Biochemist: The target is a DUF600 family protein from Alphaproteobacteria: MSEADPHLTIARQLAQAAPAGWQKLWTEGEVGDGYSDLLFAYASPDKDRNYFVPSYEQNETIHAELAKLRDRMQQQGRAKWKHFVFTLQPDGKFNLHVDYDD

The starting binder is a nanobody, numbered sequentially rather than by an antibody scheme: EVQLVESGGGLVQPGGSLTLSCAASGFTFSKYGMAWYRQAPGKKRELVAGIGIGGWRLYMDSVKGRFTISRDNAKNSVYLQMNSLRAEDTAVYYCATLSRNIKYLVNVAEADLWGQGTLVTVSS

Backbone model:
């Protein structure tokens, strides 16, 4: 796997930032031209949504990788997405769901 | 003579809006992340919102959807637009610089430089 794969980079940063005991881990929000609005959460056995705040550098990295994914999709002729949810499972499976402002 | 100066606080009714400004001087503003923190009477100072040099913006759950952080590097300024204000938003608001090595943005001890604060009172 290339170290340049944005999905794997995001997953690694999320796993490093999250508190122990998570059963599902995600970041969600908006990405636009030159910005992102980010929220981070995990599910635990007793609560479906627990917010957490990654380090400064982790936020910078996740932002940059989301921007790369959005830009690559535009270069492939797809509309730019606005809303996203990136989800990580404990077994390492991840998913990026995107929405368009429609 | 490195400093941060907040302004724009005041008295506002619930549901109202305010814009806070933070003017920086004496350092290379564009090389630092910035954050807003607040301290209500009798409570610990807490993170409200952060903005990184790369363009990420992070909001605590209590203000997400109501507050917007922004910056203007040409004016050496960071802003906090506060909409749909509630009584629980009453606090002294502080801006602070963030270095790239900060691991815990929620931990006020890790912020580098602080302003003097501006008081926001949300009261009917």
């Amino acid at each position: 796997m290339s170290e340049a794969d944005p999905h794997l980079t995001i997953a690694r940063q999320l796993a490093q930032a999250a508190p122990a005991g998570w059963q599902k881990l995600w970041t969600e929000g908006e990405v636009g031209d030159g910005y992102s609005d980010l929220l981070f959460a995990y599910a635990s056995p007793d609560k479906d949504r627990n917010y957490f705040v990654p380090s400064y550098e982790q936020n910078e990295t996740i932002h940059a990788e989301l921007a790369k994914l959005r830009d690559r999709m535009q270069q492939q002729g797809r509309a730019k997405w606005k809303h996203f949810v990136f989800t990580l499972q404990p077994d390492g499976k991840f998913n990026l769901h995107v929405d368009y402002d429609d | 003579e490195v400093q941060l100066v907040e302004s724009g606080g005041g008295l506002v009714q619930p549901g109202g809006s305010l814009t806070l400004s933070c003017a920086a001087s004496g350092f290379t503003f564009s090389k630092y992340g910035m954050a807003w923190y607040r301290q209500a009477p009798g409570k610990k100072r807490e993170l409200v919102a952060g903005i990184g040099i790369g363009g990420w913006r992070l909001y605590m759950d209590s203000v997400k959807g109501r507050f917007t952080i922004s910056r203007d590097n040409a004016k050496n300024s960071v802003y906090l637009q506060m909409n749909s204000l509630r009584a629980e938003d009453t606090a002294v608001y502080y801006c602070a610089t963030l270095s790239r090595n900060i691991k815990y943005l929620v931990n006020v001890a890790e912020a580098d430089l602080w302003g003097q604060g501006t008081l926001v009172t949300v009261s009917s």

Where do they meet?

Structural biologist: The binder's CDR2 pairs with the target strand at S36 and L38 and reaches the helix carrying Y56, E60 and H63. CDR3 covers target V53 and S55 through E57. All structures and binding effects here are computed predictions, not measurements.

Biochemist: Binder G54 hydrogen-bonds through its backbone to target E60 and H63. Binder R57 pairs with the strand, touches target Y35 and forms a salt bridge with D37. Is G54->P + R57->P likely to strengthen binding?

Structural biologist: No, it probably weakens it greatly, and no reliable pose emerges. Proline lacks a backbone NH, so either substitution could disrupt those hydrogen bonds.

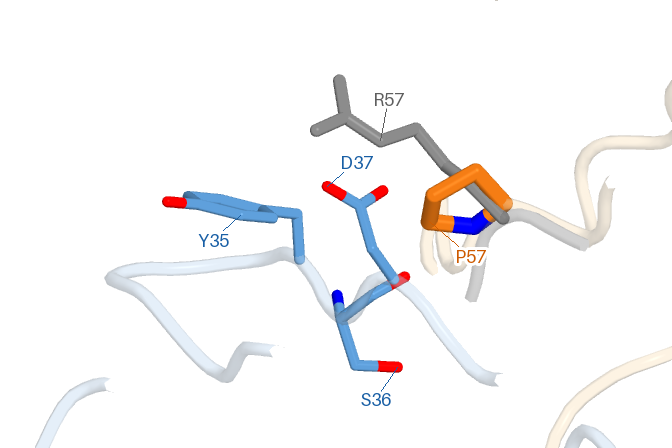
R57->P is overlaid on the earlier pose near target Y35, S36 and D37, with the old side chain gray, the new orange and the target blue. Only one of the repeated predictions is pictured each time, with dashes for its possible hydrogen bonds; a bond that most other predictions lack is treated as absent in the text.

Biochemist: Binder W56 lies against target Y56, N59, E60 and H63, hydrogen-bonding to E60, while binder S99 grazes Y56. What does W56->R + S99->V do to the interaction?

Structural biologist: It is predicted to loosen it severely, leaving the placement uncertain. I suspect the loss of tryptophan's broad ring, though this step doesn't isolate it.

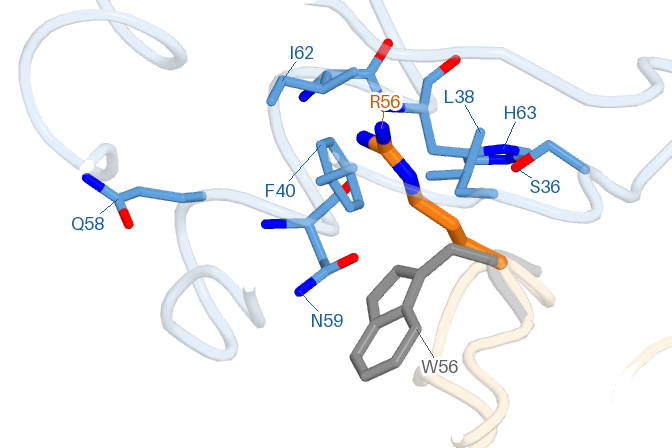
W56->R is overlaid on the earlier pose near target L38, F40, N59 and H63.

Biochemist: Binder L58 contacts target F40 and V53; binder R100 rests on target Y56 and forms a salt bridge with E57. After L58->M + R100->V, does the binder attach better?

Structural biologist: No, it is expected to attach less well. Methionine keeps only target V53, and valine only Y56. Reduced hydrophobic packing, the missing charge pair or both may be responsible.

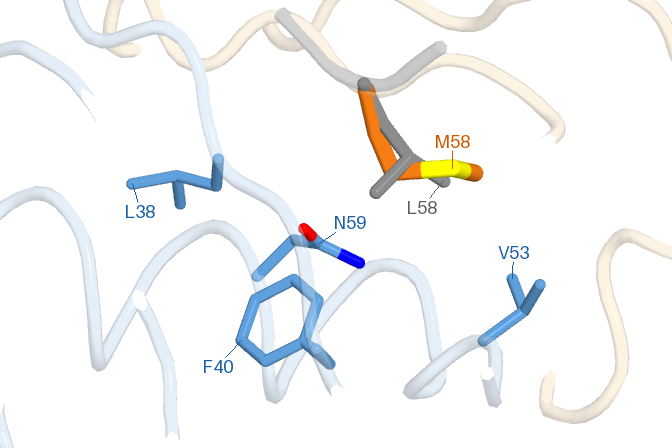
L58->M is shown with target L38, F40, V53 and N59.

Biochemist: Binder I53 makes backbone hydrogen bonds to target Y56 and E60, and binder K103 brushes target P54 and S55. Adding the leucine on target F40 and V53, what is the consequence of I53->W + L58->S + K103->L?

Structural biologist: Greatly reduced predicted binding, without a dependable pose. Tryptophan may crowd the helix, and small, polar serine seems poorly suited to a hydrophobic patch.

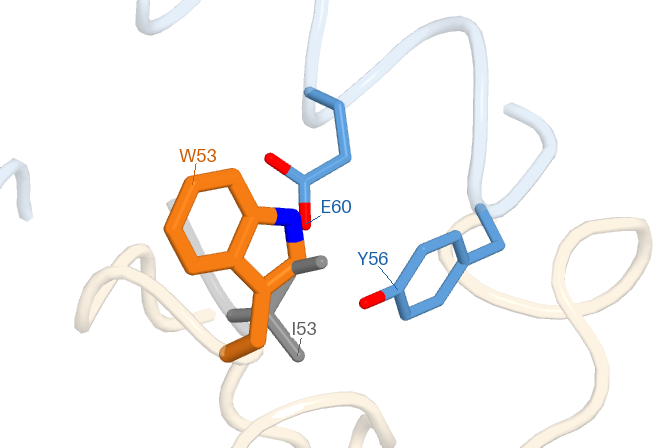
I53->W is overlaid on the earlier pose beside target Y56 and E60.

Biochemist: With binder R100 on target Y56 and E57, and binder K103 at the rim, would R100->P + K103->P mature affinity?

Structural biologist: No, it erodes predicted affinity. Binder P100 still meets target Y56 without the salt bridge, and P103 skims target S55. Between them, binder I102 loses its backbone hydrogen bond to Y56, suggesting that the prolines distort the loop.

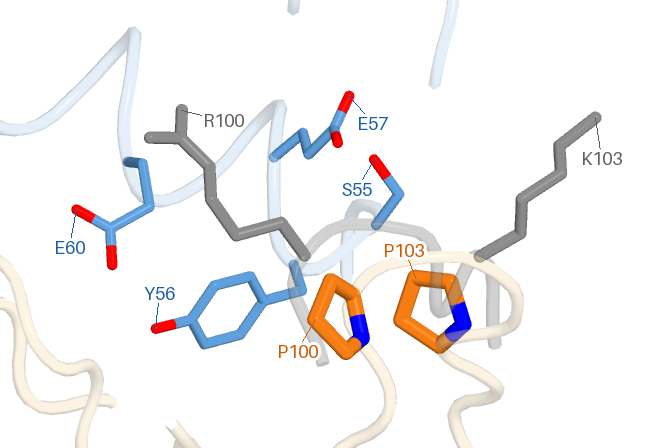
R100->P + K103->P is shown with target S55, Y56, E57 and E60.

Biochemist: Binder L98 touches target Y56, while binder G54 bonds to the helix and L58 covers the hydrophobic patch. Is G54->A + L58->V + L98->T likely to strengthen binding?

Structural biologist: No, it probably weakens it sharply. There is no trustworthy pose to explain why, though shortening both leucines could remove packing in two places.

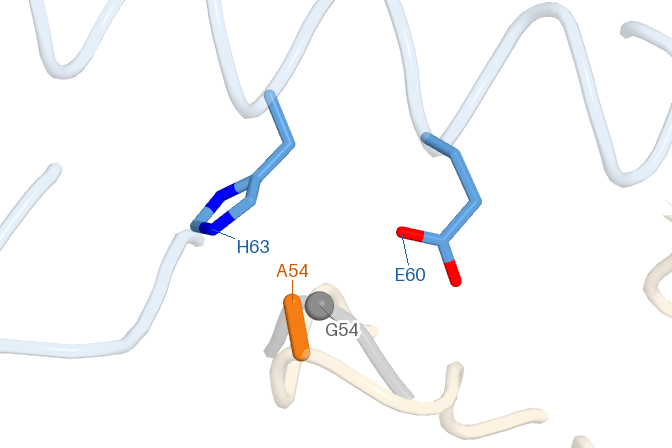
G54->A is overlaid on the earlier pose beside target E60 and H63.

Biochemist: Binder G54 and I102 both use their backbones, the first with target E60 and H63, the second with Y56. What does G54->S + I102->A do to the interaction?

Structural biologist: It tightens the modelled interaction, and this variant replaces the starting design as the current lead. Serine's side chain hydrogen-bonds to target E60 while its backbone holds H63. Alanine preserves the bond to Y56, although binder L105 slips off target S55. The added hydroxyl plausibly helps, but either substitution could contribute.

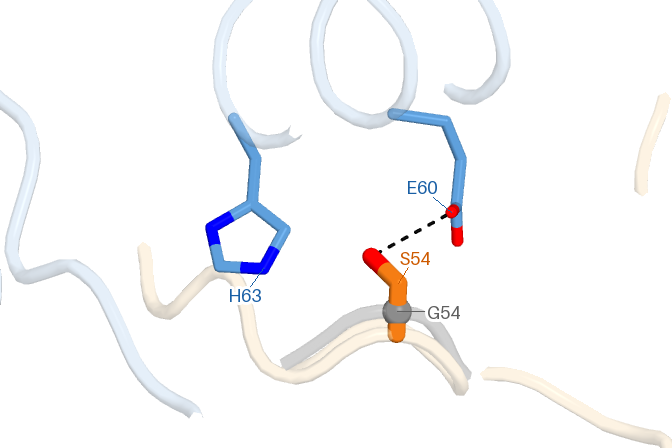
G54->S is shown with target E60 and H63.

Biochemist: Binder V106 sits against target V53, whereas binder Y104 and V108 make no consistent contact. After Y104->N + V106->G + V108->P, does it attach better?

Structural biologist: Yes, it is predicted to attach better, so all three join the current lead. Asparagine lightly brushes target V53, P54 and S55, glycine grazes V53, and proline stays clear. Elsewhere, binder Y59 gains a backbone hydrogen bond with target L38, and binder D61 gains packing with target L39 and a salt bridge with R49. Binder L58 leaves target V53. The benefit may be indirect, through a shift in how the nanobody sits.

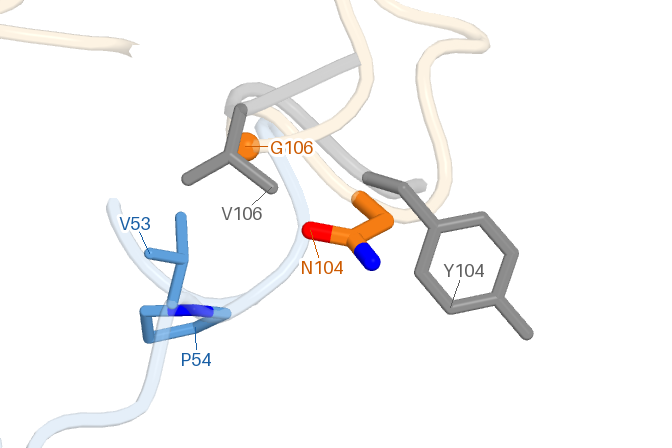
Y104->N + V106->G is shown with target V53 and P54.

Biochemist: Binder L98 and R100 both contact target Y56, the arginine also reaches E57, and binder N104 lies at the rim. What is the consequence of L98->K + R100->Y + N104->W?

Structural biologist: Much weaker computed binding. None of the new residues holds a steady contact, and binder L105 loses target S55 and Y56, although binder L58 regains V53. CDR3 appears to peel away.

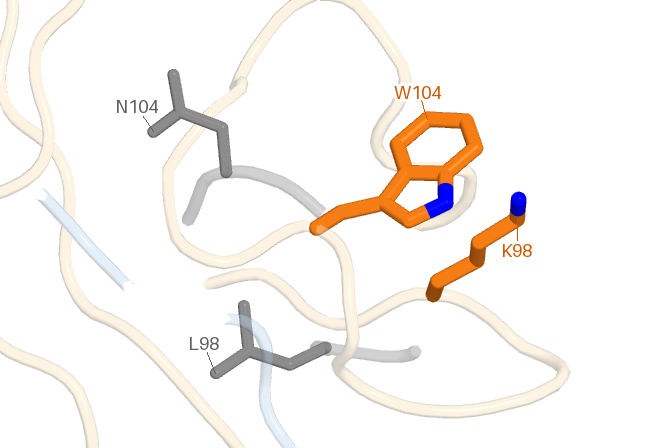
N104->W + L98->K is shown with the old binder overlaid on the new pose and no target residue near enough to draw.

Biochemist: Binder G33 and G106 just reach target Y56 and V53, respectively, and binder W56 spans the helix. Would G33->I + W56->Q + G106->W mature affinity?

Structural biologist: No, predicted affinity falls steeply, and the pose is unresolved. Glutamine may not replace the ring's packing, and bulky replacements for the glycines could also interfere.

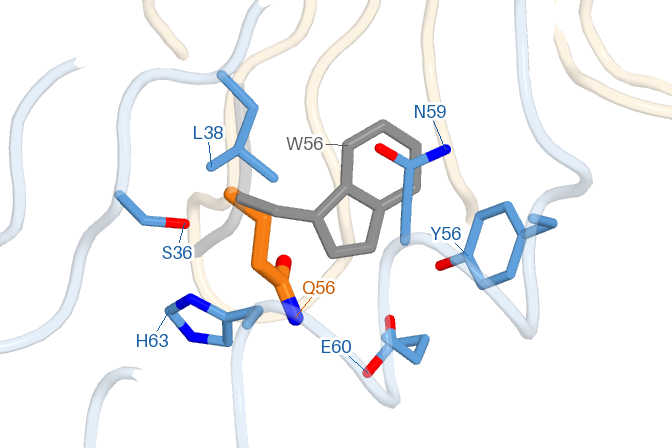
W56->Q is overlaid on the earlier pose near target Y56, N59, E60 and H63.

Biochemist: Binder I53 now bonds through its backbone to target Y56 alone, and binder R100 still engages Y56 and E57. Is I53->Y + R100->F likely to strengthen binding?

Structural biologist: No, it probably weakens it. Tyrosine keeps the bond and lies against target Y56 and E60, phenylalanine meets Y56 and E57, and binder G33 gains a backbone bond to Y56. The salt bridge disappears, but the contacts don't clearly explain the decline.

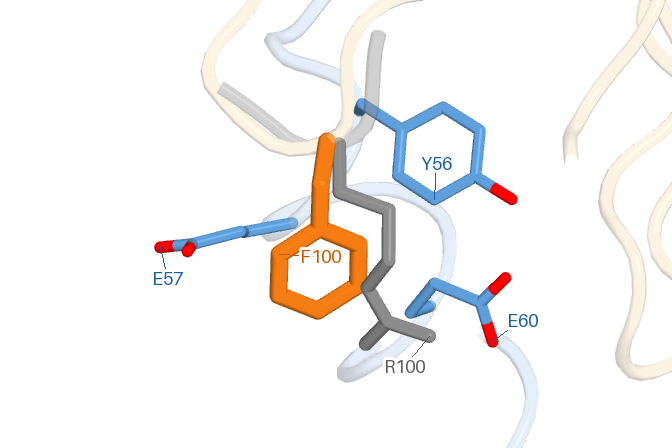
R100->F is shown with target Y56, E57 and E60.

Biochemist: Binder G52 grazes target Y56, binder S54 bonds to target E60 and H63, and binder R57 pairs with the strand and its D37. What does G52->P + S54->G + R57->E do?

Structural biologist: It loosens the predicted interaction drastically, with no convincing pose. Glutamate could repel target D37, glycine gives up the hydroxyl, and proline may bend CDR2.

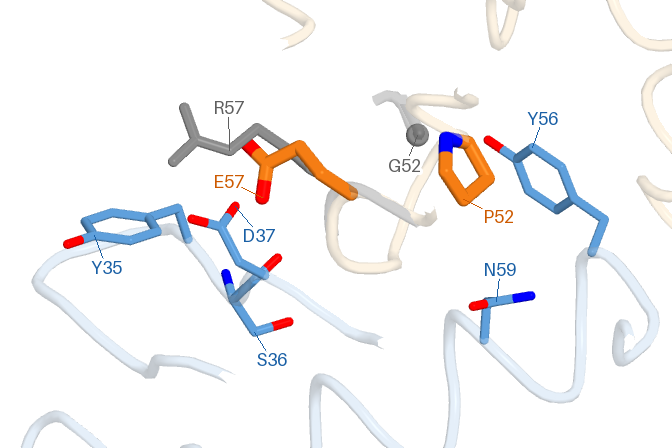
R57->E + G52->P is overlaid on the earlier pose near target Y35, S36, D37, Y56 and N59.

Biochemist: Binder L58 now rests on target F40, with binder S99 skimming target Y56 and R100 on Y56 and E57. After L58->F + S99->D + R100->F, does it attach better?

Structural biologist: No, it is expected to attach far less well. Binder F58 reaches target F40 and V53, aspartate still skims Y56, and binder F100 contacts Y56 and E57 without a salt bridge. Binder Y59 loses its bond to target L38, and binder D61 loses its L39 packing and R49 salt bridge. Perhaps the larger ring at 58 pries that edge away.

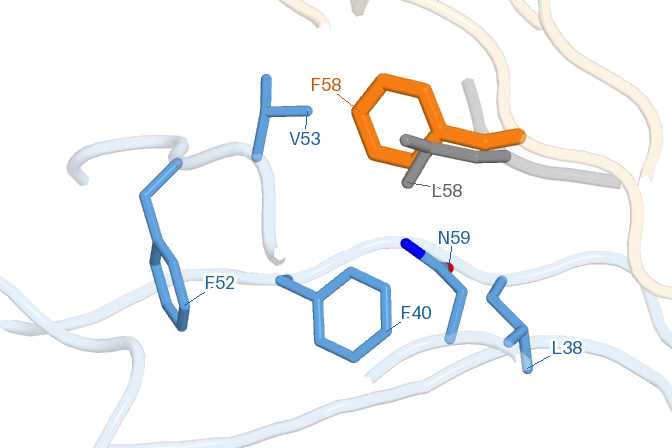
L58->F is shown with target L38, F40, F52, V53 and N59.

Biochemist: Binder L105 covers target V53, S55 and Y56, while binder G52 and G106 make only glancing contact. What is the consequence of G52->A + L105->F + G106->K?

Structural biologist: Reduced predicted binding. Alanine meets target Y56, and lysine contacts Y51 and V53, hydrogen-bonding to the Y51 backbone. However, phenylalanine retains only V53, and binder I53 loses its bond to target Y56. Those losses apparently outweigh the additions.

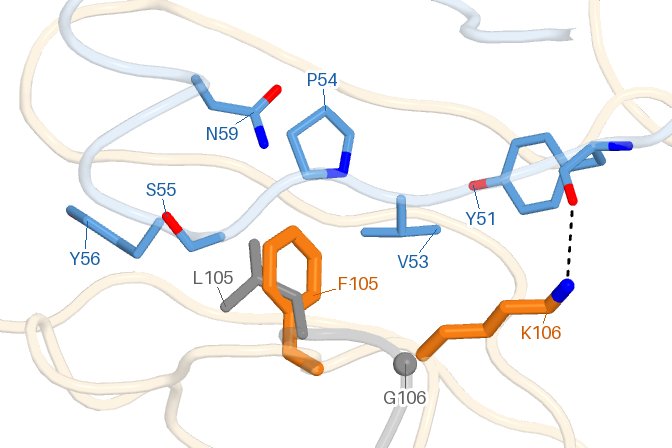
L105->F + G106->K is shown with target Y51, V53, S55 and Y56.

Biochemist: Binder G33 hardly reaches target Y56, while binder R100 holds both Y56 and E57. Would G33->N + R100->L mature affinity?

Structural biologist: No, it erodes computed affinity badly. Asparagine presses against target Y56, but the new leucine only brushes it, and binder I53 and L98 lose their hold on it. Both the target E57 and R49 salt bridges vanish. A side chain at binder position 33 may displace its neighbors.

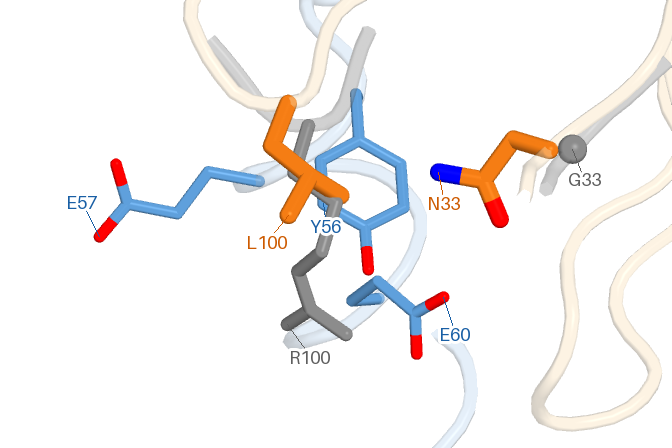
R100->L + G33->N is shown with target Y56, E57 and E60.

Biochemist: Binder S99 grazes target Y56, next to binder R100 with its Y56 packing and E57 salt bridge. Is S99->N + R100->P likely to strengthen binding?

Structural biologist: No, it is probably about neutral, so the current lead stays. Both new residues skim target Y56, and proline also brushes E57. The salt bridge therefore seems dispensable in this setting, which cautions against blaming earlier declines on arginine's removal alone.

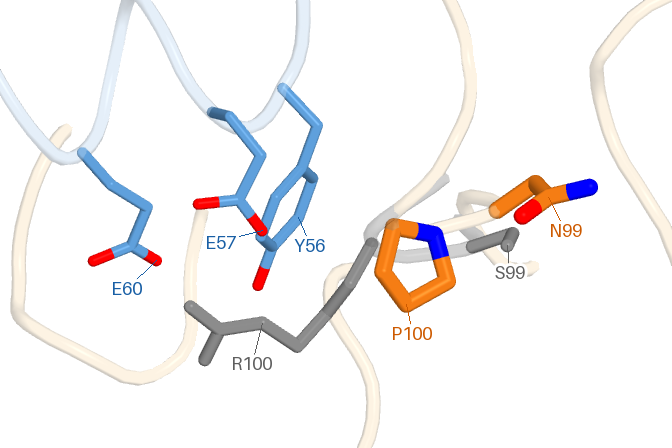
R100->P + S99->N is shown with target Y56, E57 and E60.

Biochemist: Which design ranks highest overall?

Structural biologist: The one carrying G54->S + I102->A + Y104->N + V106->G + V108->P. Its predicted binding is far better than the starting design's, with moderate confidence in the interface.

Its sequence is: EVQLVESGGGLVQPGGSLTLSCAASGFTFSKYGMAWYRQAPGKKRELVAGIGISGWRLYMDSVKGRFTISRDNAKNSVYLQMNSLRAEDTAVYYCATLSRNAKNLGNPAEADLWGQGTLVTVSS

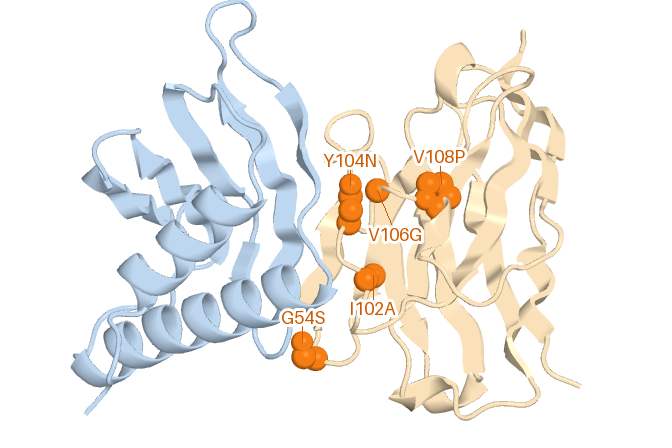
The whole final complex shows the target in pale blue, the binder in pale orange and side chains differing from the start as orange spheres.

Biochemist: What does this target want from a binder?

Structural biologist: The predictions favor backbone pairing of binder G55, R57 and Y59 with target S36 and L38, supported by complementary charges: binder R57 against target D37, and binder D61 against target R49. Along the helix, they favor a broad aromatic at binder 56 and a small hydrogen-bond donor at 54. Leucines suit binder 58, on target F40, and binder 98 and 105, around target Y56. Alanine suffices at binder 102, where the backbone makes the bond. Arginine suits binder 100, but appears replaceable in some settings.

They disfavor prolines within CDR2, an acid facing target D37, and extra bulk at binder 33, 53, 58 or 105. Because every step combines substitutions, these preferences remain inferences, but added contacts repeatedly fail to help when existing backbone hydrogen bonds are lost.